# Nanobody designs against a Bacillaceae recombinase family protein

The target, a recombinase family protein from Bacillaceae, has the sequence: MIGIYVRSANKDDGQMKKQLNECYKLIKNEPVKEYVDIGEKGFQNNFPVAFQELNVDIGKGLIKKVICHSPDRISRNKTDIQMFVLHCQRNGVDLQFVDGTNVMMLL

The starting nanobody, numbered sequentially along its chain, is: QVQLQESGGGLVQAGGSLRLSCAASGSISSAYWAGWYRQAPGKQREFVAISFGGSDYYAGSVKGRFTISRDNAKNTVYLQMNSLEPEDTAVYYCNVLKRLRDYWGQGTQVTVSA

Modelled complex:
Amino acid sequence: MIGIYVRSANKDDGQMKKQLNECYKLIKNEPVKEYVDIGEKGFQNNFPVAFQELNVDIGKGLIKKVICHSPDRISRNKTDIQMFVLHCQRNGVDLQFVDGTNVMMLL
Amino acid sequence: QVQLQESGGGLVQAGGSLRLSCAASGSISSAYWAGWYRQAPGKQREFVAISFGGSDYYAGSVKGRFTISRDNAKNTVYLQMNSLEPEDTAVYYCNVLKRLRDYWGQGTQVTVSA
Repeated sequence: MIGIYVRSANKDDGQMKKQLNECYKLIKNEPVKEYVDIGEKGFQNNFPVAFQELNVDIGKGLIKKVICHSPDRISRNKTDIQMFVLHCQRNGVDLQFVDGTNVMMLL
Repeated sequence: QVQLQESGGGLVQAGGSLRLSCAASGSISSAYWAGWYRQAPGKQREFVAISFGGSDYYAGSVKGRFTISRDNAKNTVYLQMNSLEPEDTAVYYCNVLKRLRDYWGQGTQVTVSA
């Protein structure tokens, strides 16, 4: 299953829809689960709720690939981005950014 | 750097209980990911229980029977396993992801007889 991760500050500014559309262009005929975080809604401890669910589903082996628009959609904190990249890699999950960022350059 | 040592495995009859311990040589309080996996003979390693983002998560096959916990003062992660079934037979591994490092213990054998 492919996971799409989207994070947007506001639900009404069209950024969520834009990110989703761009991520779907990289998907052919595979099942998709959408993980969407809007603003600060649904924070649990240090992570947004959908990001937390994504990390758990990766650890459970349910996700084979993650598509996200750009690294800054994951976190403003560089270390958080790097920990997520490592979590994907150790679970054999292909992480791809729509903006073309090379995942290896983040490590 | 962190070293992990599992203990508490053994042979138990179905319906029994075991408590696994994972002693860490360093602090685990800031770990990104801390928990337990298992691998049965001829099978891939599978998720059992995890502490992530301040919450606990379980594989569906163990939910309600297993409980993960930790004692940060002792740098130890626990897995309480109740109502054990023969299908729980596996090597159980402790895993910690911290400071850009992925740490694994060597595993402890759990065998559940009918």

All structures and outcomes described here are computational predictions, not experimental measurements.

## 1. Leu97Tyr/Arg101Val/Asp102Glu

In CDR3 of the starting design, our first reference, Leu97 lies against target Met83, Leu86, His87 and Arg90. Arg101 grazes target Leu86, and Asp102 forms a salt bridge with target Arg90. When these changes are introduced, predicted binding is weakened.

The nanobody docks differently, with Tyr97 meeting target Val56 and His87 and hydrogen-bonding to the Asn55 backbone. Val101 makes no lasting contact, and Glu102 loses the salt bridge despite keeping the charge. Side-chain size may therefore matter here.

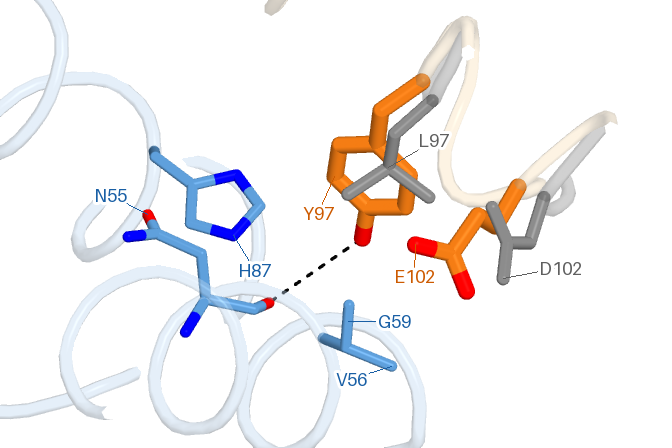
Leu97Tyr/Asp102Glu near target Asn55, Val56, Gly59 and His87, with the old binder overlaid on the new pose (old side chains gray, new orange, target blue). Dashes in these pictures mark polar contacts in a single prediction; the discussion ignores those that don't recur across predictions.

## 2. Tyr32Lys/Phe52Val/Tyr58Phe

Tyr32 in CDR1 contacts target Phe47, Met83 and His87 and hydrogen-bonds to Asn55. In CDR2, Phe52 rests on target Phe47, Gln52 and Asn55, while Tyr58 skims target Lys60. With these changes, we expect much looser binding.

No reliable pose emerges. Removing both rings beside target Phe47 probably sacrifices too much nonpolar contact.

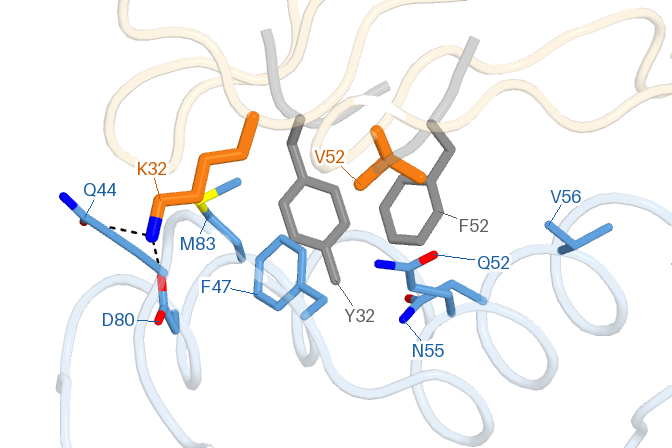
Tyr32Lys/Phe52Val near target Phe47, Gln52, Asn55 and Met83.

## 3. Phe52Tyr/Tyr58Lys/Arg101Met

Of the binder residues changed, only Phe52 makes substantial contact, around target Phe47. Predicted affinity falls sharply.

The binding mode is uncertain. Tyrosine's hydroxyl may be hard to accommodate at position 52, or Lys58 may be repelled by target Lys60.

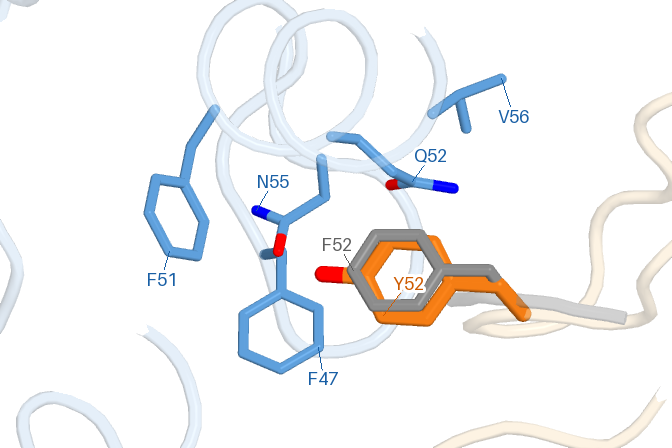
Phe52Tyr overlaid on the reference pose, near target Phe47, Phe51, Gln52 and Asn55.

## 4. Phe52Trp/Leu100Phe/Arg101Tyr

Binder Phe52 and the peripheral Arg101 change together with Leu100, which sits in CDR3 against target Gln82 and Met83. Following these changes, the modelled complex is far less stable.

The nanobody cannot be placed with confidence. Larger rings could crowd the interface, although their individual effects are inseparable.

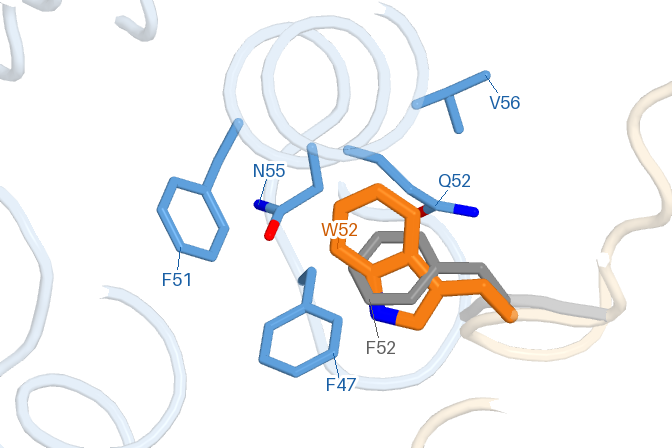
Phe52Trp overlaid on the reference pose, near target Phe47, Phe51, Gln52 and Asn55.

## 5. Ser30Asp/Arg99Ser/Arg101Ser

Ser30 in CDR1 has no persistent contact, while Arg99 and Arg101 only brush target Met83 and Leu86, respectively. When these changes enter the reference, predicted binding improves, and this design becomes the reference.

Contacts at the three positions are unchanged and do not explain the gain. Reduced positive charge may suit a surface bearing target Arg90 and Lys60.

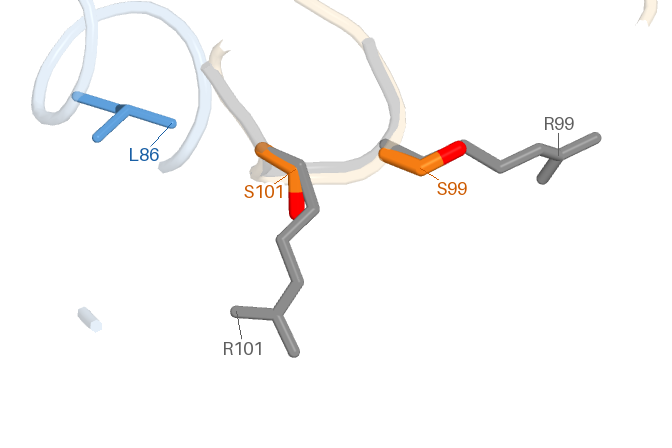
Arg99Ser/Arg101Ser near target Leu86.

## 6. Ala34Val/Gly53Ala/Ser99Gly

Ala34 in CDR1 does not engage the target. Gly53 in CDR2 lightly touches target Asn45, Asn46, Phe47 and Gln52, and Ser99 grazes target Met83. If we introduce these changes, we expect far looser binding.

No pose is well supported. Gly53 may allow a close approach or backbone conformation that alanine hinders.

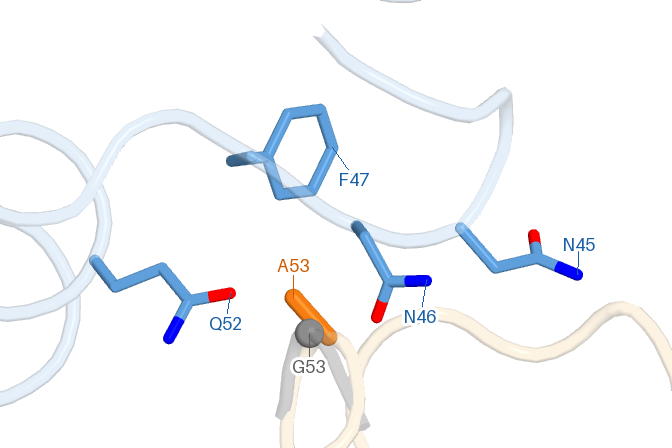
Gly53Ala overlaid on the reference pose, near target Asn45, Asn46, Phe47 and Gln52.

## 7. Ser29Gly/Tyr58Lys/Leu97Val

Ser29 in CDR1 lacks stable contacts, Tyr58 now hydrogen-bonds through its backbone to target Lys60, and Leu97 covers target Met83, Leu86, His87 and Arg90. The computed affinity drops steeply.

The docking is unresolved. Valine may be too short to replace Leu97, though Lys58, shared with design 3, is also suspect.

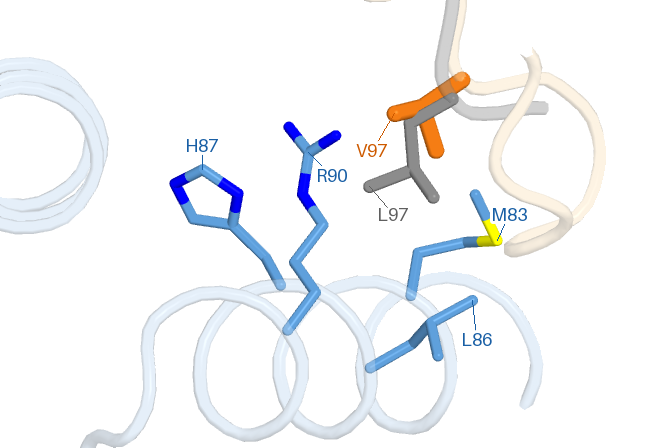
Leu97Val overlaid on the reference pose, near target Met83, Leu86, His87 and Arg90.

## 8. Gly54His/Tyr57Arg/Leu100Ile

In CDR2, Gly54 skims target Asn45 and Asn46, while Tyr57 hydrogen-bonds to target Gln52 and leans on Val56. Leu100 contacts target Gln82 and Met83. After these changes, the complex is predicted to be much less stable.

No dependable structure results. Added bulk at 54, positive charge at 57 or isoleucine's branching near the backbone could each interfere.

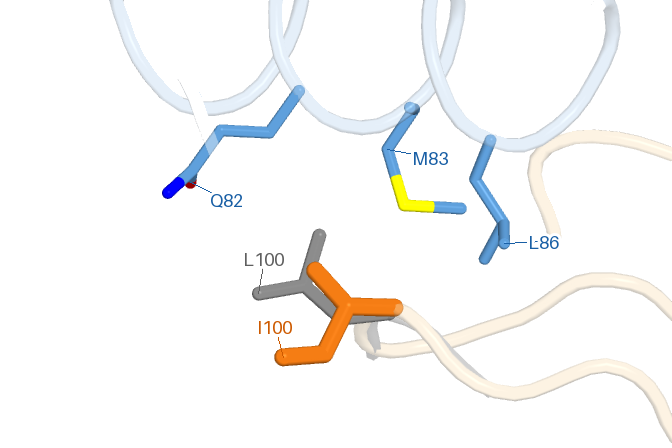
Leu100Ile near target Gln82, Met83 and Leu86.

## 9. Tyr32Trp/Phe52Leu/Leu100Phe

Binder Tyr32 and Phe52 flank target Phe47 and Asn55, and Leu100 rests on target Gln82 and Met83. When all three are replaced, predicted binding is greatly weakened.

Trp32 adds target Phe51 and Phe84 but lacks the Asn55 hydrogen bond, Phe100 adds target Thr79, and Leu52 retains only target Phe47. Binder Tyr37 gains a hydrogen bond to the target Gly59 backbone, while Tyr58 loses its bond. Wider contact apparently cannot offset the losses around target Gln52 and Asn55.

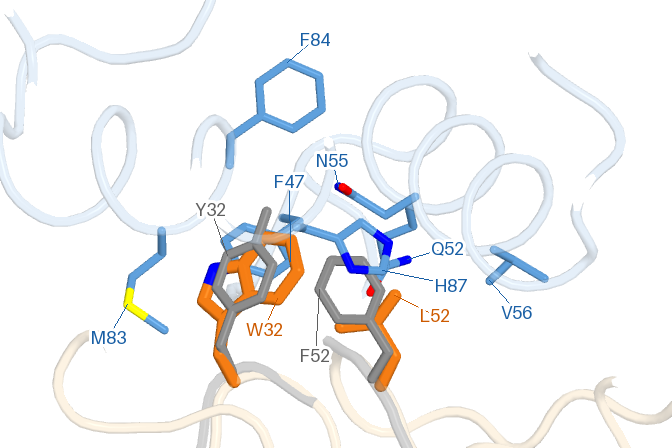
Tyr32Trp/Phe52Leu near target Phe47, Gln52, Asn55, Met83, Phe84 and His87.

## 10. Ser29Arg/Gly54Leu/Tyr57Glu

Binder Ser29 has no regular partner, Gly54 borders target Asn45 and Asn46, and Tyr57 engages target Gln52 and Val56. With these changes, we expect looser binding.

Arg29 remains unengaged, and Leu54 brushes target Asn46 and Gln52. Glu57 keeps the Val56 contact without the Gln52 hydrogen bond, and Tyr58's backbone bond disappears. The cost may lie in placing a carboxylate against nonpolar valine, or in bulk at 54.

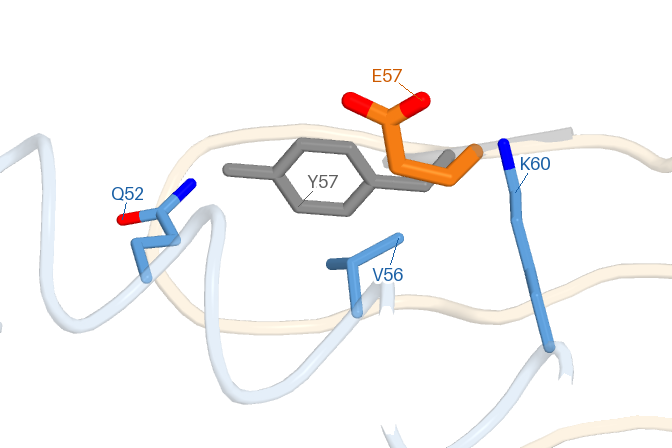
Tyr57Glu near target Gln52, Val56 and Lys60.

## 11. Tyr57Asn/Leu100Val/Asp102Thr

Binder Tyr57 contacts target Gln52 and Val56, Leu100 meets target Gln82 and Met83, and Asp102 pairs with target Arg90. Predicted affinity is greatly reduced.

The model settles on no clear pose. Threonine cannot form the salt bridge and valine has less reach than leucine, so CDR3 plausibly loses two holds.

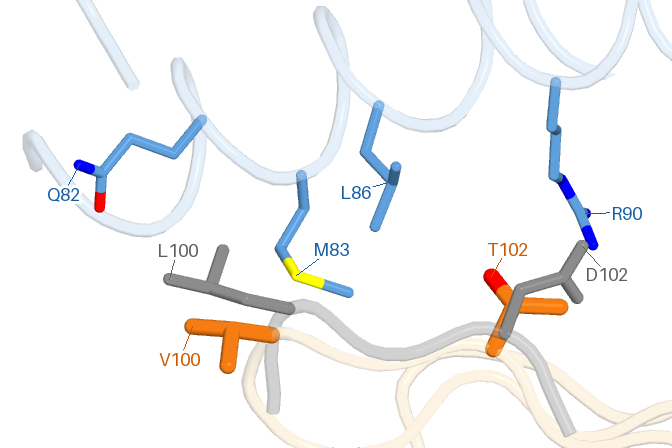
Leu100Val/Asp102Thr overlaid on the reference pose, near target Gln82, Met83, Leu86 and Arg90.

## 12. Trp33Ser/Ala34Met/Tyr57Gly

Trp33 in CDR1 spans target Asn55, Val56, Gly59, His87 and Arg90. Neighbouring Ala34 makes no lasting contact, and Tyr57 touches target Gln52 and Val56. Following these changes, the modelled complex is more stable, and this design becomes the reference.

Ser33 hydrogen-bonds to target Arg90, Met34 stays unengaged, and Gly57 grazes target Val56 and Lys60. Tyr58's backbone bond is lost, but binder Tyr32, Ile50 and Phe52 gain contact with target Phe84, Val56 and Phe51, respectively. Removing two large rings may let the nanobody seat more closely, although no single change can be credited.

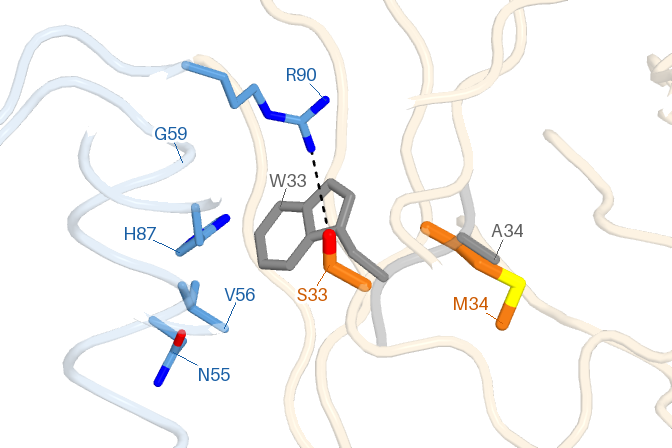
Trp33Ser/Ala34Met near target Asn55, Val56, Gly59, His87 and Arg90.

## 13. Ser99Arg/Leu100Met/Asp102Gly

Binder Ser99 skims target Met83, Leu100 now covers target Gln82, Met83 and Leu86, and Asp102 bridges to target Arg90. When these changes are made, predicted binding is severely weakened.

The pose is indeterminate. Restoring an arginine while removing the aspartate probably disfavors the approach to target Arg90.

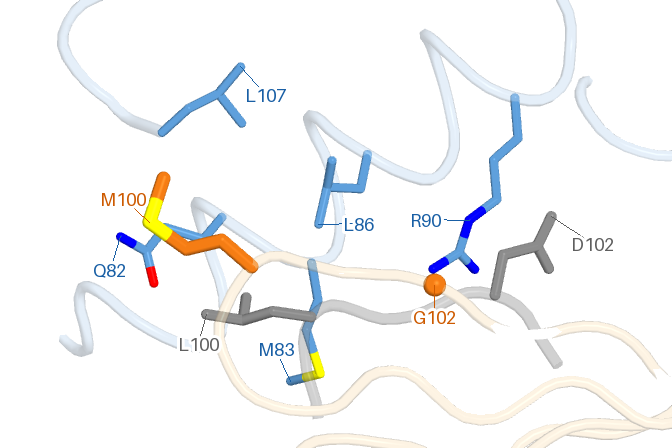
Leu100Met/Asp102Gly near target Gln82, Met83, Leu86 and Arg90.

## 14. Gly54Ser/Leu100Ile/Asp102Gly

The backbone of binder Gly54 now hydrogen-bonds to target Gln52, while Leu100 and Asp102 hold the target helix from Gln82 to Arg90. If we change all three, we expect much looser binding.

No convincing complex is found. As in designs 11 and 13, the salt bridge is removed alongside a Leu100 change, so its own contribution remains unknown.

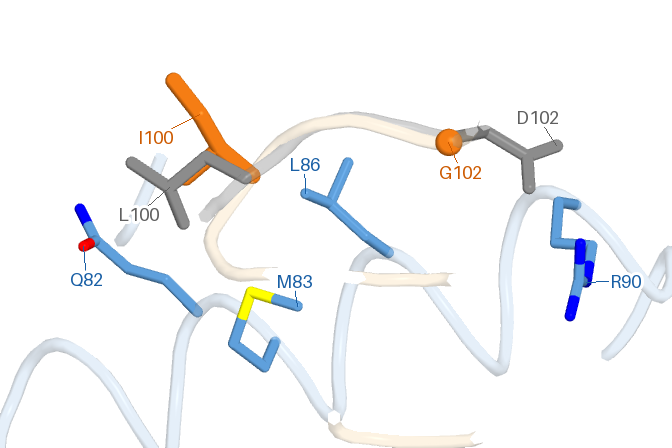
Leu100Ile/Asp102Gly overlaid on the reference pose, near target Gln82, Met83, Leu86 and Arg90.

## 15. Ser33Thr/Phe52Gly/Leu100Gln

Binder Ser33 hydrogen-bonds to target Arg90, Phe52 contacts target Phe47, Phe51, Gln52 and Asn55, and Leu100 meets target Gln82, Met83 and Leu86. The computed affinity falls substantially.

Thr33 preserves its hydrogen bond, and Gln100 gains one to target Gln82 while keeping Met83 but losing Leu86. Gly52 only grazes target Gln52, whose bond to binder Ser55 disappears. Polar contacts seem unable to replace the lost hydrophobic packing.

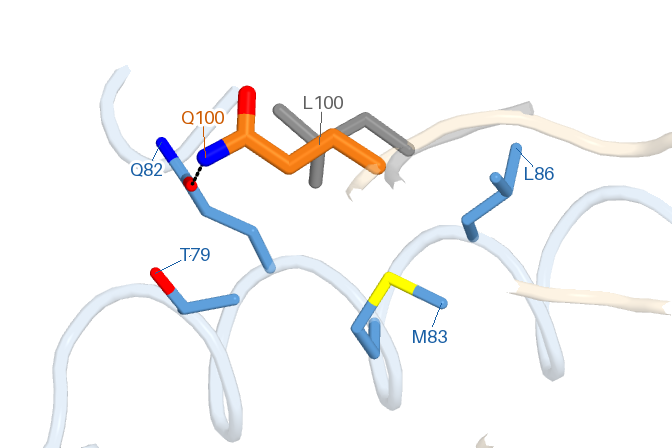
Leu100Gln near target Thr79, Gln82, Met83 and Leu86.

## 16. Phe52Arg/Gly54Asp/Ser99Gln

Binder Phe52 lies against target Phe47 and Phe51, Gly54 bonds to target Gln52, and Ser99 brushes target Met83. After these changes, the predicted complex is far less stable.

No trustworthy pose is obtained. Burying charges beside this aromatic patch is likely to be costly.

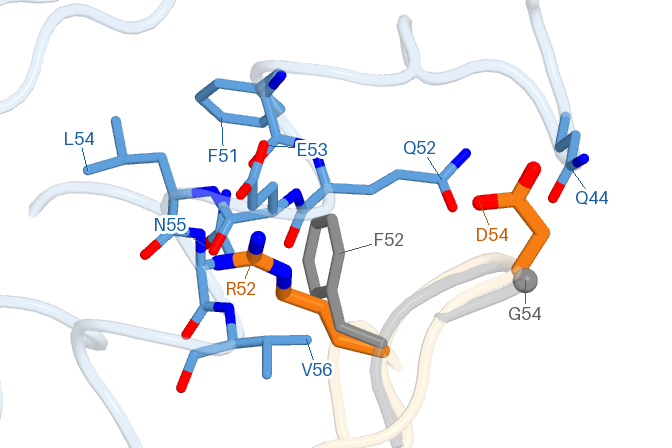
Phe52Arg/Gly54Asp overlaid on the reference pose, near target Phe51, Gln52 and Asn55.

## 17. Phe52Thr/Gly54Lys/Asn95Gln

Binder Phe52 and Gly54 both engage target Gln52, and Asn95 in CDR3 hydrogen-bonds to target Arg90. When these changes are introduced, predicted binding is much weaker.

The nanobody's placement is uncertain. Threonine probably cannot fill the ring's space, and the longer side chains at 54 and 95 may disturb their hydrogen bonds.

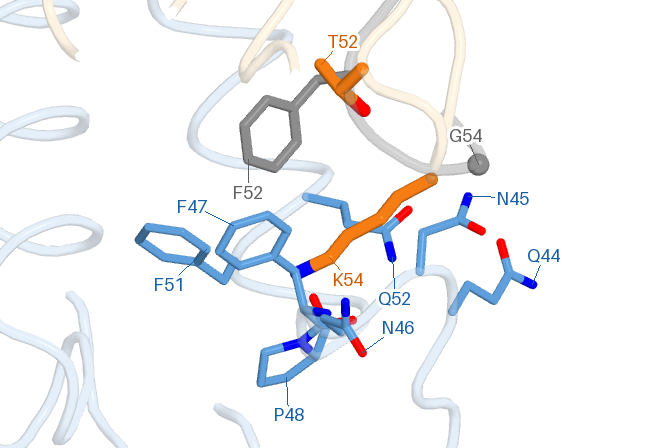
Phe52Thr/Gly54Lys overlaid on the reference pose, near target Asn45, Phe47, Phe51 and Gln52.

## What the target wants from a binder

Design 12 is the best overall, carrying Ser30Asp/Trp33Ser/Ala34Met/Tyr57Gly/Arg99Ser/Arg101Ser. It has a confidently modelled interface and is predicted to bind far better than the start.

Its sequence is: QVQLQESGGGLVQAGGSLRLSCAASGSISDAYSMGWYRQAPGKQREFVAISFGGSDGYAGSVKGRFTISRDNAKNTVYLQMNSLEPEDTAVYYCNVLKSLSDYWGQGTQVTVSA

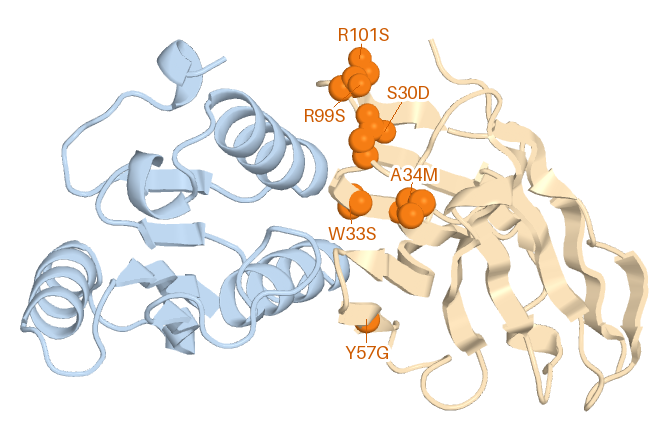
The final complex, with the target pale blue, the binder pale orange and side chains differing from the start as orange spheres.

The predictions favor binder Tyr32 and Phe52 as aromatic anchors around target Phe47, Phe51, Asn55 and Phe84, with leucines at 97 and 100 covering target Met83, Leu86 and His87. Target Arg90 is best met by compact polar partners: Ser33, Asn95 and the negatively charged Asp102. In CDR2, they favor glycines at 53, 54 and 57, with Gly54 and Ser55 hydrogen-bonding to target Gln52. Binder Ile50 adds nonpolar contact with target Val56, and the binder's framework Phe47 rests on target Gly59 and Lys60.

The predictions disfavor replacing the anchors, even conservatively, enlarging Gly54, losing the salt bridge or adding positive charge. Because every design combines several changes, these preferences are inferences about individual positions.